Target: CheW-like domain-containing protein, from Aquisphaera; its sequence is MPSDPTYCLFRCDTRPLAMAVEHVAEIAEVGPLVRMSRCPRQVAGLFVYHQHVLPVLSLDGHPRAPDAVALVARTEAGLWALGIDRGGTQIVAARPARHDPARGEDGLVTAGLIRREGADHALVDAEASWRSFRILIEGSFARPA
Binder: a 75-residue minibinder, the first parent sequence: MSAKKQAAILIVYVGKKLGNPDVDDEEAESLNLSKEELLEGISEAEKEAEKDRESFENKILLGALAQAKEAIESQ

Here is the predicted structure of the unmutated complex.
């Protein structure tokens, strides 16, 4: 029998979330971000990750704190980053209570729940969430001069 | 060096040269580029990214390069 799958638990603006570890490339400190002149409010800015320029998403639209961290997500369509709260990340083995993918008003798609230590962590669908955010971002960054 | 890496380095370098506190440019500082060299590098990176405009990363790179060019030209 295979062991339970492994998830990274984290928080985004105090909201408890989870993501399958195979979709987590790294949890990295982000410094000050390069602010774009025209962005969806969900884009906090851009940062350099191993010589790539990635958007950092902030679900509440607030500027990043000086000591902010980001979860770098790996999907078939590439890398993206989500601003997360500092501290409190954990790696756990769990069997989530799954549901059909549901898109929130912030664009984040979740597909389950992992209960841990008094909190229900919504399981982020990294692939579906990135598809949702790409549409918003493509309209903002790809405009010709 | 790949077009994506070159563009990323130039964007960070431009931010540092213009005194933008919001960028980390450790690697970019080794380039020591003049304004003219930065504009030329941006133009070359744009040409490379335009070879595959359907790539999502290249769309983002083109947007960022346009902002960097504007910053250099306007100070």
């Amino acid at each position: 029998m295979p062991s339970d799958p492994t998830y990274c638990l984290f928080r985004c603006d105090t909201r408890p979330l989870a993501m399958a570890v195979e979709h987590v490339a790294e949890i990295a400190e982000v410094g000050p971000l390069v602010r774009m002149s025209r962005c969806p409010r969900q884009v906090a800015g851009l940062f350099v990750y191993h010589q790539h320029v990635l958007p950092v998403l902030s679900l509440d639209g607030h500027p990043r704190a000086p000591d902010a961290v980001a979860l770098v997500a790996r999907t078939e369509a590439g890398l993206w980053a989500l601003g997360i709260d500092r501290g409190g990340t954990q790696i756990v083995a769990a069997r989530p209570a799954r549901h059909d993918p549901a898109r929130g008003e912030d664009g984040l798609v979740t597909a389950g729940l992992i209960r841990r230590e008094g909190a229900d962590h919504a399981l982020v669908d990294a692939e579906a969430s990135w598809r949702s955010f790409r549409i918003l971002i493509e309209g903002s960054f790809a405009r010709p001069a | 060096m790949s077009a994506k890496k070159q563009a990323a380095i130039l964007i960070v370098y431009v931010g540092k040269k213009l005194g933008n506190p919001d960028v980390d440019d450790e690697e970019a500082e080794s380039l020591n580029l003049s304004k003219e060299e930065l504009l030329e590098g941006i133009s070359e990176a744009e040409k490379e990214a335009e070879k595959d405009r359907e790539s999502f990363e290249n769309k983002i790179l083109l947007g960022a390069l346009a902002q960097a060019k504007e910053a250099i030209e306007s100070q």

Every structure and every effect on binding described here is inferred by computation, not observed in an experiment.

Trial 1: valine 12 to tyrosine

Valine 12 sits on the binder's first helix. What happens if this small nonpolar side chain becomes a large aromatic one?

Prediction: the substitution is tolerated, ranking level with the parent sequence, which stays as it is. Val12 has no steady contact with the target, and Tyr12 finds none either, although the binder's modelled pose shifts. The likely reason for the flat result is that a bigger side chain adds little when it has nothing to rest against.

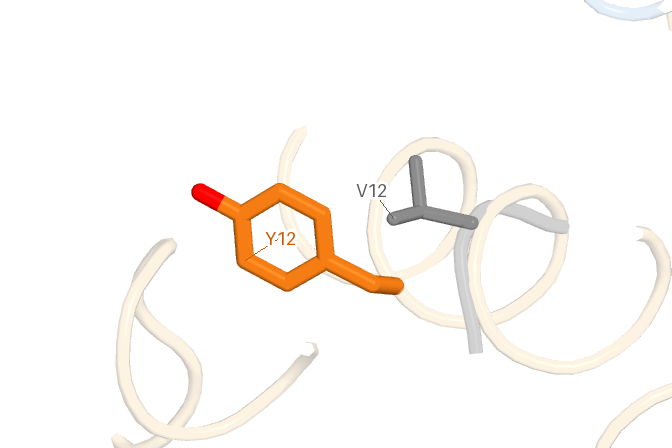
Close-up of valine 12 to tyrosine, old side chain gray and new one orange, with the old binder laid onto the new pose; the target's residues are blue in these views, but none is close enough to be drawn here. These views use one predicted model apiece and draw its polar contacts as dashes; a bond that most other predictions lack is treated as absent in the text.

Trial 2: alanine 8 to phenylalanine

Alanine 8 lies one helical turn before position 12. Does a large aromatic ring do more here?

Prediction: it makes no real difference, and the parent sequence is kept. Neither Ala8 nor Phe8 holds a steady contact with the target. The pose shifts again, and other binder residues pick up contacts: Met1 rests on the target's Pro32, while Tyr13 packs against the target's Gln51 and hydrogen-bonds to its backbone. These new contacts bring no predicted gain, so a longer list of contacts is not in itself a better design.

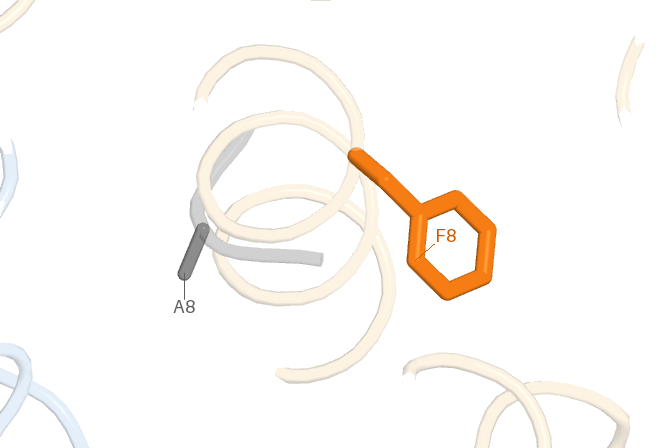
Close-up of alanine 8 to phenylalanine, with the old binder laid onto the new pose and no target residue close enough to be drawn.

Trial 3: serine 55 to aspartate

Serine 55 is in the loop just ahead of the binder's fourth helix. What does a negative charge do there?

Prediction: the design scores above the parent sequence, and aspartate 55 is carried forward. Neither Ser55 nor Asp55 steadily touches the target, so the contacts leave this gain unexplained. A residue can matter to the prediction without meeting the target itself.

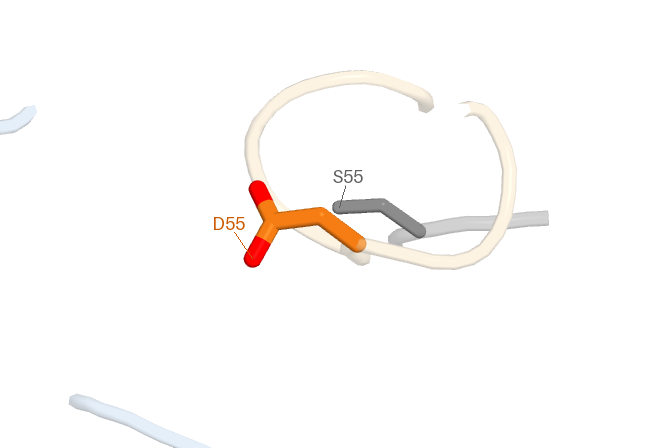
Close-up of serine 55 to aspartate, with no target residue close enough to be drawn.

Trial 4: isoleucine 60 to leucine

Isoleucine 60 is on the fourth helix. Leucine has the same size and the same nonpolar character, with its branch placed differently. Is that enough to matter?

Prediction: the two rank about the same, so isoleucine stays in the parent sequence. Ile60 packs against the target's Leu46 and Phe141; Leu60 keeps both and adds Pro55. Further along the helix, however, Gln67 loses its packing on the target's Arg38 and its hydrogen bond to that residue's backbone, and Glu70 loses a salt bridge with the same arginine. Gains and losses may offset one another.

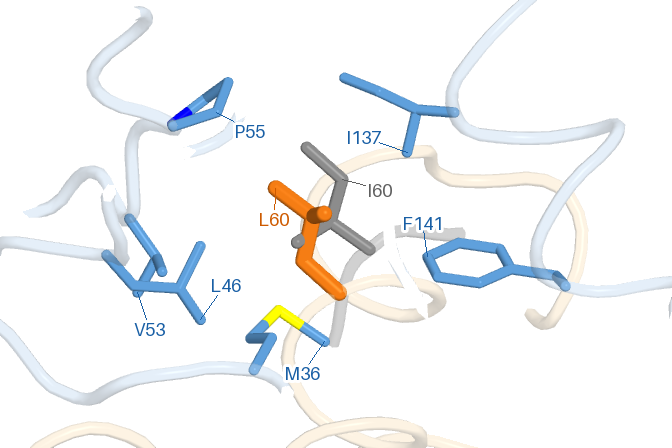
Close-up of isoleucine 60 to leucine, with target residues Met36, Leu46, Val53, Pro55, Ile137 and Phe141.

Trial 5: phenylalanine 56 to aspartate, with glutamate 57 to glutamine

These neighbours open the fourth helix. One substitution swaps an aromatic ring for a charge, and the other removes a charge. Can the design absorb both?

Prediction: the pair is strongly damaging, and the parent sequence is unchanged. Phe56 packs on the target's Trp130, Arg134, Ile137 and Glu138. Glu57 hydrogen-bonds to the target's His52 and to the backbone of Val53, and packs on both residues. With the pair in place, the model no longer settles on a trustworthy placement for either side chain. A small charged group is probably a poor stand-in for an aromatic ring on this surface, but the trial cannot divide the loss between the two positions.

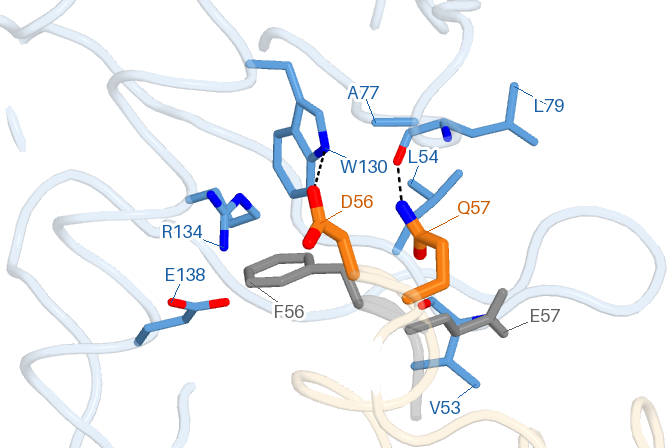
Close-up of phenylalanine 56 to aspartate and glutamate 57 to glutamine, with target residues Val53, Leu54, Ala77, Leu79, Trp130, Arg134 and Glu138.

Trial 6: glutamate 57 to tyrosine, with alanine 64 to lysine

Here position 57 receives an aromatic ring, and alanine 64, two turns further along the fourth helix, receives a long charged chain. How does the pair fare?

Prediction: it scores far below the parent sequence, which remains in place. Glu57 starts with its contacts to the target's His52 and Val53, and the small Ala64 packs on the target's Met36. Neither replacement is given a reliable position. Losing the negative charge at 57 may contribute, as may placing a charge beside nonpolar Met36, but the two effects cannot be separated.

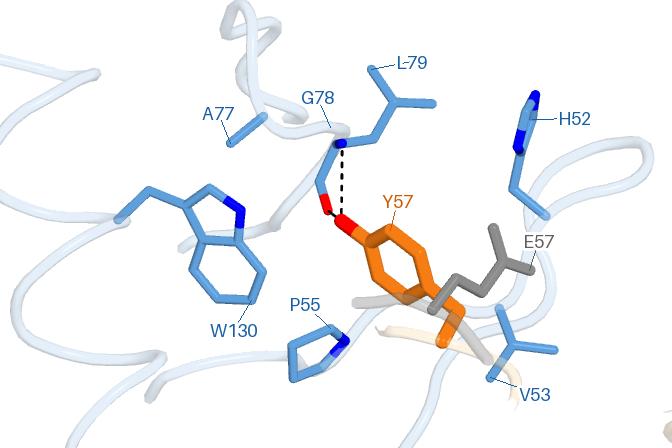
Close-up of glutamate 57 to tyrosine, with target residues His52, Val53, Pro55, Ala77, Gly78, Leu79 and Trp130.

Trial 7: arginine 53 to lysine, with glutamate 70 to phenylalanine

Arginine 53 is in a loop and keeps its positive charge as lysine. Glutamate 70, late in the fourth helix, gives up its negative charge for an aromatic ring. Which way does the ranking move?

Prediction: hardly at all, and the parent sequence stands. Position 53 has no steady target contact before or after. Glu70 forms a salt bridge with the target's Arg38, and Phe70 loses it without finding a steady contact of its own. That bridge may be worth little in this setting, though an effect from position 53 could be masking its loss.

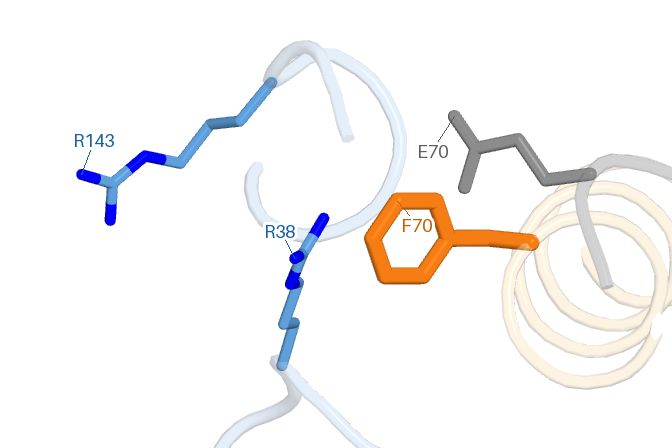
Close-up of glutamate 70 to phenylalanine, with target residues Arg38 and Arg143.

Trial 8: alanine 8 to methionine, with glycine 63 to histidine

Position 8 on the first helix now gets a long, flexible nonpolar chain, while glycine 63 on the fourth helix gains a side chain for the first time. What do they do together?

Prediction: the pair is advantageous, and both substitutions enter the parent sequence. Ala8 has no steady contact, whereas Met8 packs on the target's Val34, Leu46, Val48 and Val53. Gly63 only grazes the target's Phe141; His63 packs on Phe141 and Met36 and hydrogen-bonds to the backbone of Ser37. The contacts to the target's Arg38 from Gln67 and Glu70 disappear, yet the ranking still rises. Filling nonpolar space is a plausible reason, though the credit belongs to the pair.

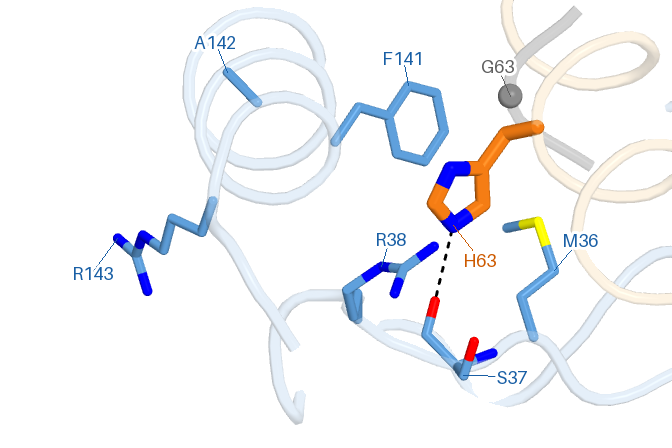
Close-up of glycine 63 to histidine, with target residues Met36, Ser37, Arg38, Phe141, Ala142 and Arg143.

Trial 9: glutamate 57 to lysine

Glutamate 57 changes alone this time, its negative charge becoming positive. Is the charge important?

Prediction: the design binds more weakly, and glutamate stays in the parent sequence. Glu57 hydrogen-bonds to the target's His52 and to the backbone of Val53, and packs on both. Lys57 keeps no steady contact, and the pose shifts. With no other substitution to share the blame, the loss traces to this position, probably because the negative charge suits these partners and a positive one does not.

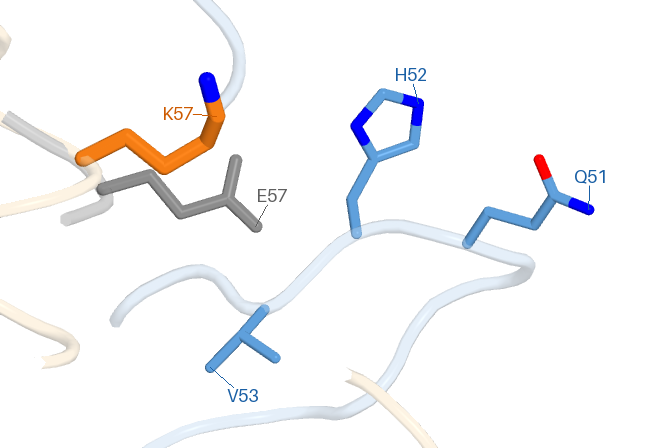
Close-up of glutamate 57 to lysine, with target residues Gln51, His52 and Val53.

Trial 10: valine 12 to glutamine, aspartate 22 to glutamate, and isoleucine 60 to leucine

A polar side chain goes onto the first helix, a loop acid grows slightly longer, and leucine returns to position 60. Does the new background change the result?

Prediction: the trio scores far above the parent sequence, and all three substitutions are carried forward. Val12 lightly meets the target's Val34, while Gln12 packs on it. Asp22 gives up a faint contact with the target's Pro32 when it becomes glutamate. Leu60 keeps Ile60's packing on the target's Leu46, Pro55 and Phe141 but drops Met36. Elsewhere, Ser2 now packs on Gln51, Lys5 on Val48 and Met8 on Phe47, all in the target. Fuller contact along the first helix may help, but no single substitution can claim the gain.

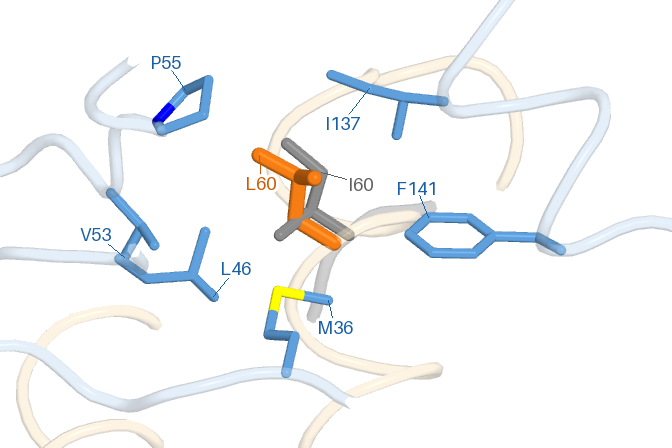
Close-up of isoleucine 60 to leucine, with target residues Met36, Leu46, Val53, Pro55, Ile137 and Phe141.

Trial 11: lysine 5 to tyrosine, with histidine 63 to serine

Lysine 5 on the first helix becomes aromatic, and histidine 63 shrinks to a small polar residue. What is the combined effect?

Prediction: it is heavily damaging, and the parent sequence does not change. Tyr5 still packs on the target's Val48, as Lys5 does. Ser63 keeps Phe141 but loses both Met36 and the hydrogen bond to the backbone of Ser37. Ser2 also comes away from the target's Gln51, and a regained salt bridge between Glu70 and the target's Arg38 does not rescue the design. Serine is perhaps too small to replace histidine, although tyrosine 5 may share the blame.

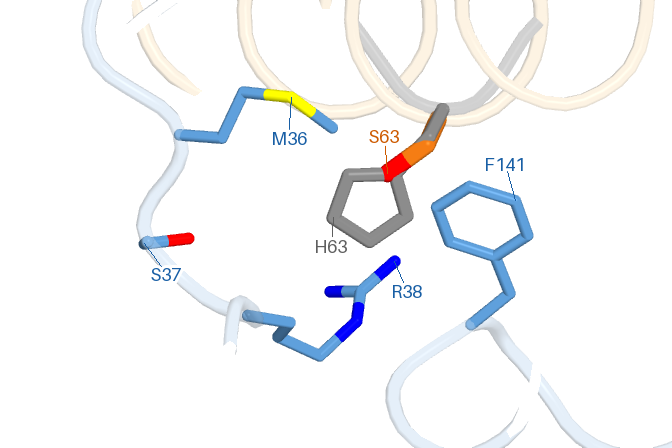
Close-up of histidine 63 to serine, with target residues Met36, Ser37, Arg38 and Phe141.

Trial 12: methionine 8 to glycine, with glutamate 70 to tyrosine

One substitution strips a side chain from the first helix; the other puts an aromatic ring at position 70. How well does the design cope?

Prediction: it ranks far worse, so methionine and glutamate stay. Met8 packs on five target residues: Val34, Leu46, Phe47, Val48 and Val53. Gly8 keeps only a faint touch on Val48. Position 70 has no steady contact before or after. The emptied nonpolar space at position 8 is the likelier cause, though the pairing leaves some doubt.

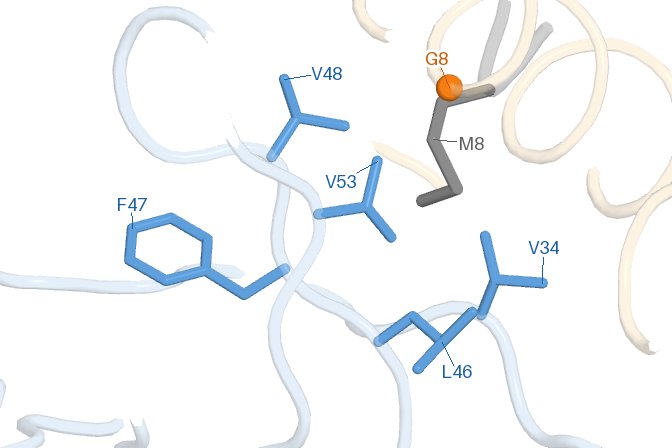
Close-up of methionine 8 to glycine, with target residues Val34, Leu46, Phe47, Val48 and Val53.

Trial 13: phenylalanine 56 to tyrosine, with glutamate 70 to aspartate

Tyrosine keeps the ring at position 56 and adds a hydroxyl. Aspartate keeps the charge at position 70 on a shorter chain. Are two such mild substitutions harmless?

Prediction: the pair scores below the parent sequence, which is retained. Tyr56 still packs on the target's Trp130, Arg134 and Glu138 but loses Ile137. Position 70 makes no steady contact in either form. The added polarity may fit less well beside nonpolar Ile137, but the contacts do not settle which substitution is responsible.

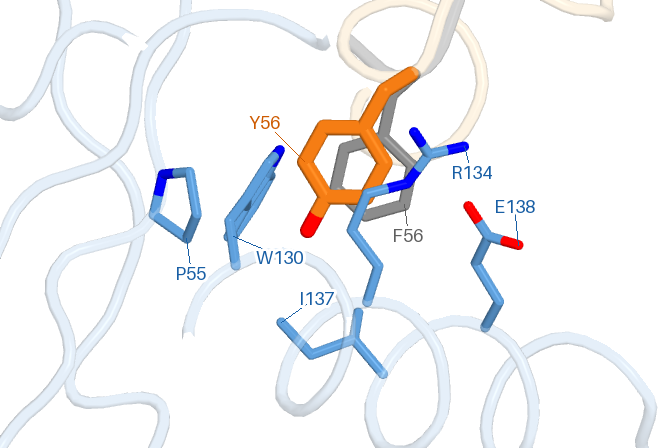
Close-up of phenylalanine 56 to tyrosine, with target residues Pro55, Trp130, Arg134, Ile137 and Glu138.

Trial 14: phenylalanine 56 to tyrosine, lysine 59 to tyrosine, and glutamine 67 to histidine

Tyrosine 56 returns with two new partners on the same helix. Does the company matter?

Prediction: the trio performs about as well as the parent sequence, which is kept. Tyr56 again misses the target's Ile137. Lys59 trades its salt bridge with the target's Glu138 for Tyr59's packing on Glu138 and Phe141. Gln67 gives up hydrogen bonds to Ser37 and to the backbones of Arg35 and Ser37, while His67 packs on Arg35, Met36 and Ser37. Leu60 gains Met36, but Leu61 loses Val53 and His63 loses its hydrogen bond to the backbone of Ser37. New packing may make up for the lost polar contacts.

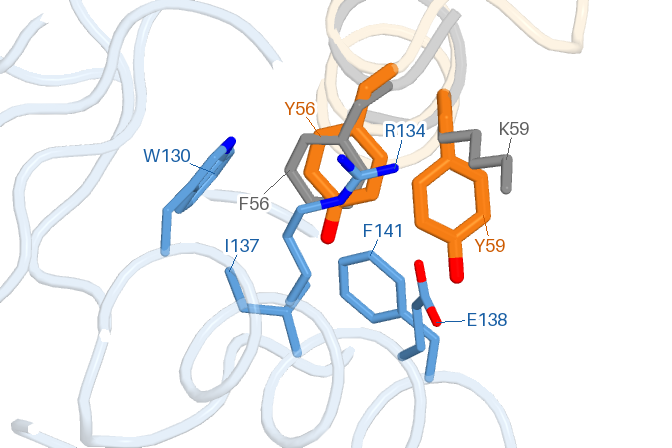
Close-up of phenylalanine 56 to tyrosine and lysine 59 to tyrosine, with target residues Trp130, Arg134, Ile137, Glu138 and Phe141.

Trial 15: lysine 4 to arginine, with methionine 8 to leucine

Both substitutions on the first helix preserve character: positive stays positive, and nonpolar stays nonpolar. Is that enough?

Prediction: no, the pair is strongly damaging, and the parent sequence holds. Arg4 packs on the target's Val53, where Lys4 makes only marginal contact. Leu8 keeps Val34, Val48 and Val53 but loses Leu46 and Phe47. Ser2 also loses Gln51 and Leu60 loses Pro55, while Glu22 gains a salt bridge with the target's Arg35. Leucine's shorter reach may matter, but so large a drop is not fully explained by these contacts.

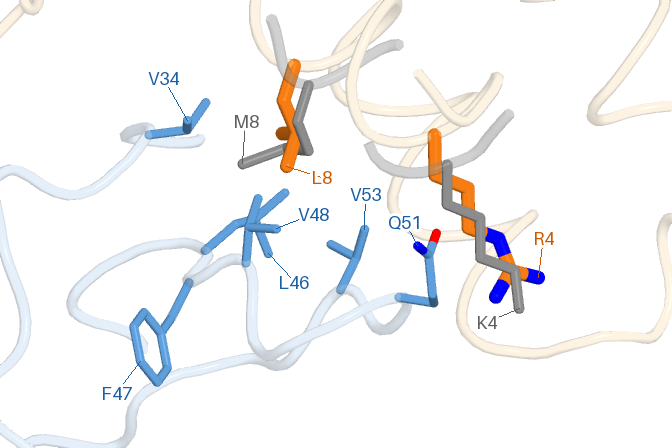
Close-up of methionine 8 to leucine and lysine 4 to arginine, with target residues Val34, Leu46, Phe47, Val48, Gln51 and Val53.

Trial 16: lysine 5 to valine, with isoleucine 11 to leucine

Position 5 loses its charge and much of its length, and position 11 swaps one nonpolar side chain for another of equal size. What follows?

Prediction: the design binds more tightly, and both substitutions join the parent sequence. Lys5 packs on the target's Val48, while Val5 packs on Gln51 instead. Leu11 keeps Ile11's contact with Val34. On the fourth helix, Ala64 regains Met36, Gln67 packs on Ser37, and Glu70 recovers its salt bridge with Arg38; Ser2 loses its packing on Gln51. The gain may come partly from this better-engaged fourth helix, and the pair shares the credit.

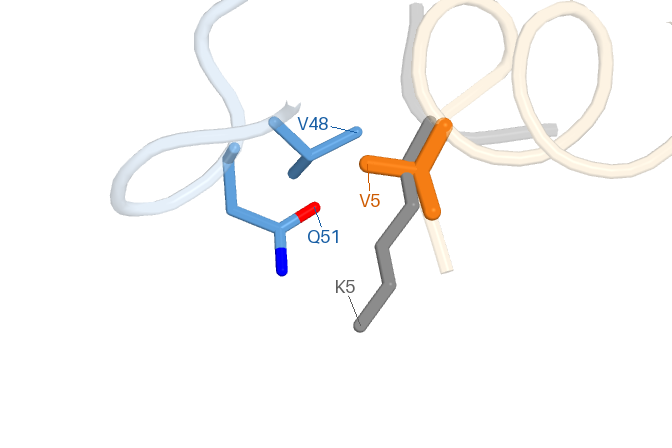
Close-up of lysine 5 to valine, with target residues Val48 and Gln51.

Trial 17: leucine 11 to phenylalanine, glutamine 12 to phenylalanine, and glutamate 57 to glutamine

Two aromatic rings go side by side on the first helix, while position 57 loses its charge but keeps a similar size. Where does this lead?

Prediction: to a large loss, with the parent sequence left alone. Leu11 packs on the target's Val34 and Gln12 brushes it; neither phenylalanine makes a steady contact. Gln57 forgoes Glu57's contacts with His52 and Val53 and hydrogen-bonds to the backbone of Leu79 instead. The pose shifts, and Ser2, Val5 and Met8 lose contacts too. The bulky rings may not fit the first helix's place on the target, but the loss belongs to all three substitutions.

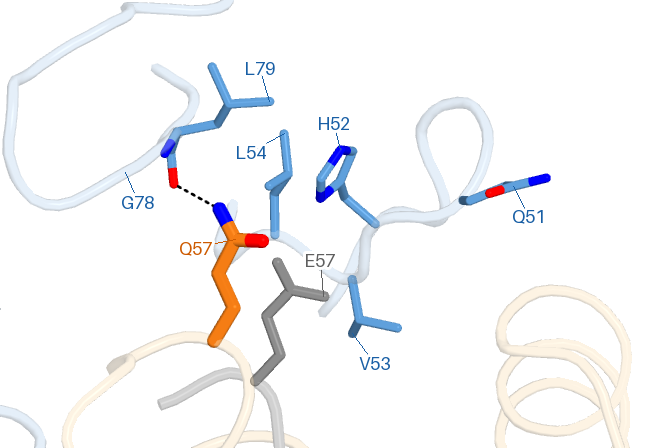
Close-up of glutamate 57 to glutamine, with target residues Gln51, His52, Val53, Leu54, Gly78 and Leu79.

Trial 18: asparagine 20 to aspartate

Asparagine 20 lies in a loop, and aspartate is nearly the same size but negatively charged. Does the charge register?

Prediction: it is tolerated with no clear change, and asparagine stays. Neither residue steadily contacts the target, which probably explains why so little happens.

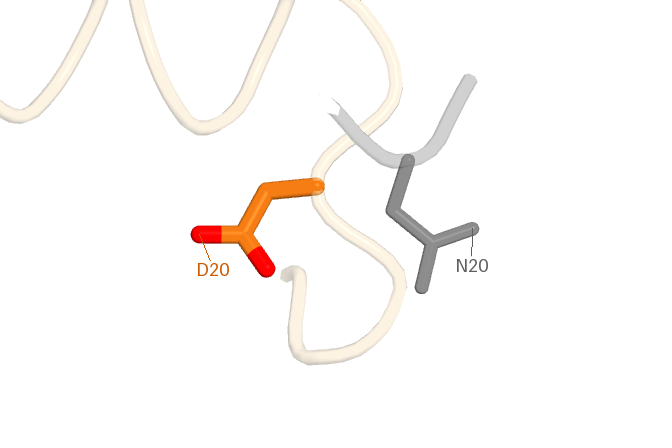
Close-up of asparagine 20 to aspartate, with no target residue close enough to be drawn.

Trial 19: methionine 8 to tyrosine, leucine 61 to phenylalanine, and glutamine 67 to isoleucine

Two positions take on aromatic rings, and a polar one turns nonpolar. Can the interface adapt?

Prediction: the trio ranks far worse, and the parent sequence stands. Tyr8 hydrogen-bonds to the backbone of the target's Pro32 and keeps Val34 and Val48, but loses Leu46, Phe47 and Val53. Leu61 packs on Val53, whereas Phe61 has no steady contact. Ile67 gives up Gln67's hydrogen bonds and keeps only light touches. Nonpolar isoleucine cannot replace those polar contacts, which may be part of the loss, but the three effects are not separated.

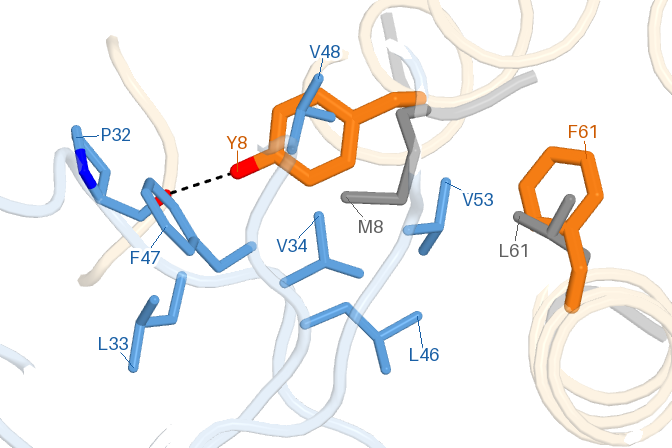
Close-up of methionine 8 to tyrosine and leucine 61 to phenylalanine, with target residues Pro32, Leu33, Val34, Leu46, Phe47, Val48 and Val53.

The best design

The parent sequence left after trial 16 is the best overall, predicted to bind far more tightly than the starting one. It carries valine 5, methionine 8, leucine 11, glutamine 12, glutamate 22, aspartate 55, leucine 60 and histidine 63: MSAKVQAMILLQYVGKKLGNPEVDDEEAESLNLSKEELLEGISEAEKEAEKDREDFENKLLLHALAQAKEAIESQ

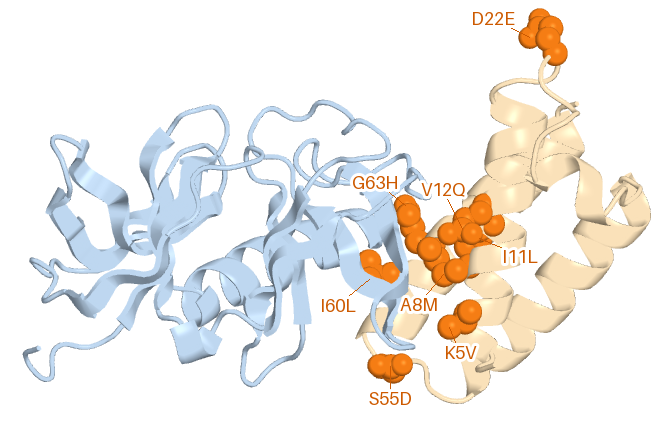
The whole final complex, target pale blue and binder pale orange, with the side chains that differ from the start as orange spheres.

What this target wants from a binder

The predictions favor two binder helices sharing the work. On the fourth, position 56 calls for an aromatic side chain against the target's Trp130, Arg134, Ile137 and Glu138. Phenylalanine is the safest choice; tyrosine has mixed results, and aspartate appears only in a pair that fails badly. Position 57 favors glutamate, facing His52 and Val53. This is the clearest lesson, because lysine is worse on its own, and glutamine and tyrosine appear only in combinations that do far worse.

On the first helix, position 8 favors methionine, whose long nonpolar chain reaches Val34, Leu46, Phe47, Val48 and Val53. Glycine, leucine and tyrosine all appear in much weaker designs, though always with other substitutions. Position 11 suits a nonpolar side chain of leucine's size.

Back on the fourth helix, position 60 wants a nonpolar side chain against Leu46, Pro55 and Phe141; leucine and isoleucine rank alike when compared directly. Histidine looks useful at 63, and a small residue at 64 fits beside Met36, but both lessons rest on combined substitutions. Position 67 seems to prefer a side chain that can make polar contacts near Ser37, with histidine a possible alternative to glutamine. The salt bridges from positions 59 and 70 look helpful at most, since designs without them can hold their rank.

The predictions advise against removing the charge at 57, emptying position 8 or crowding the first helix with aromatic rings. They also caution against judging a design by its contacts alone: aspartate 55 brings a gain without touching the target.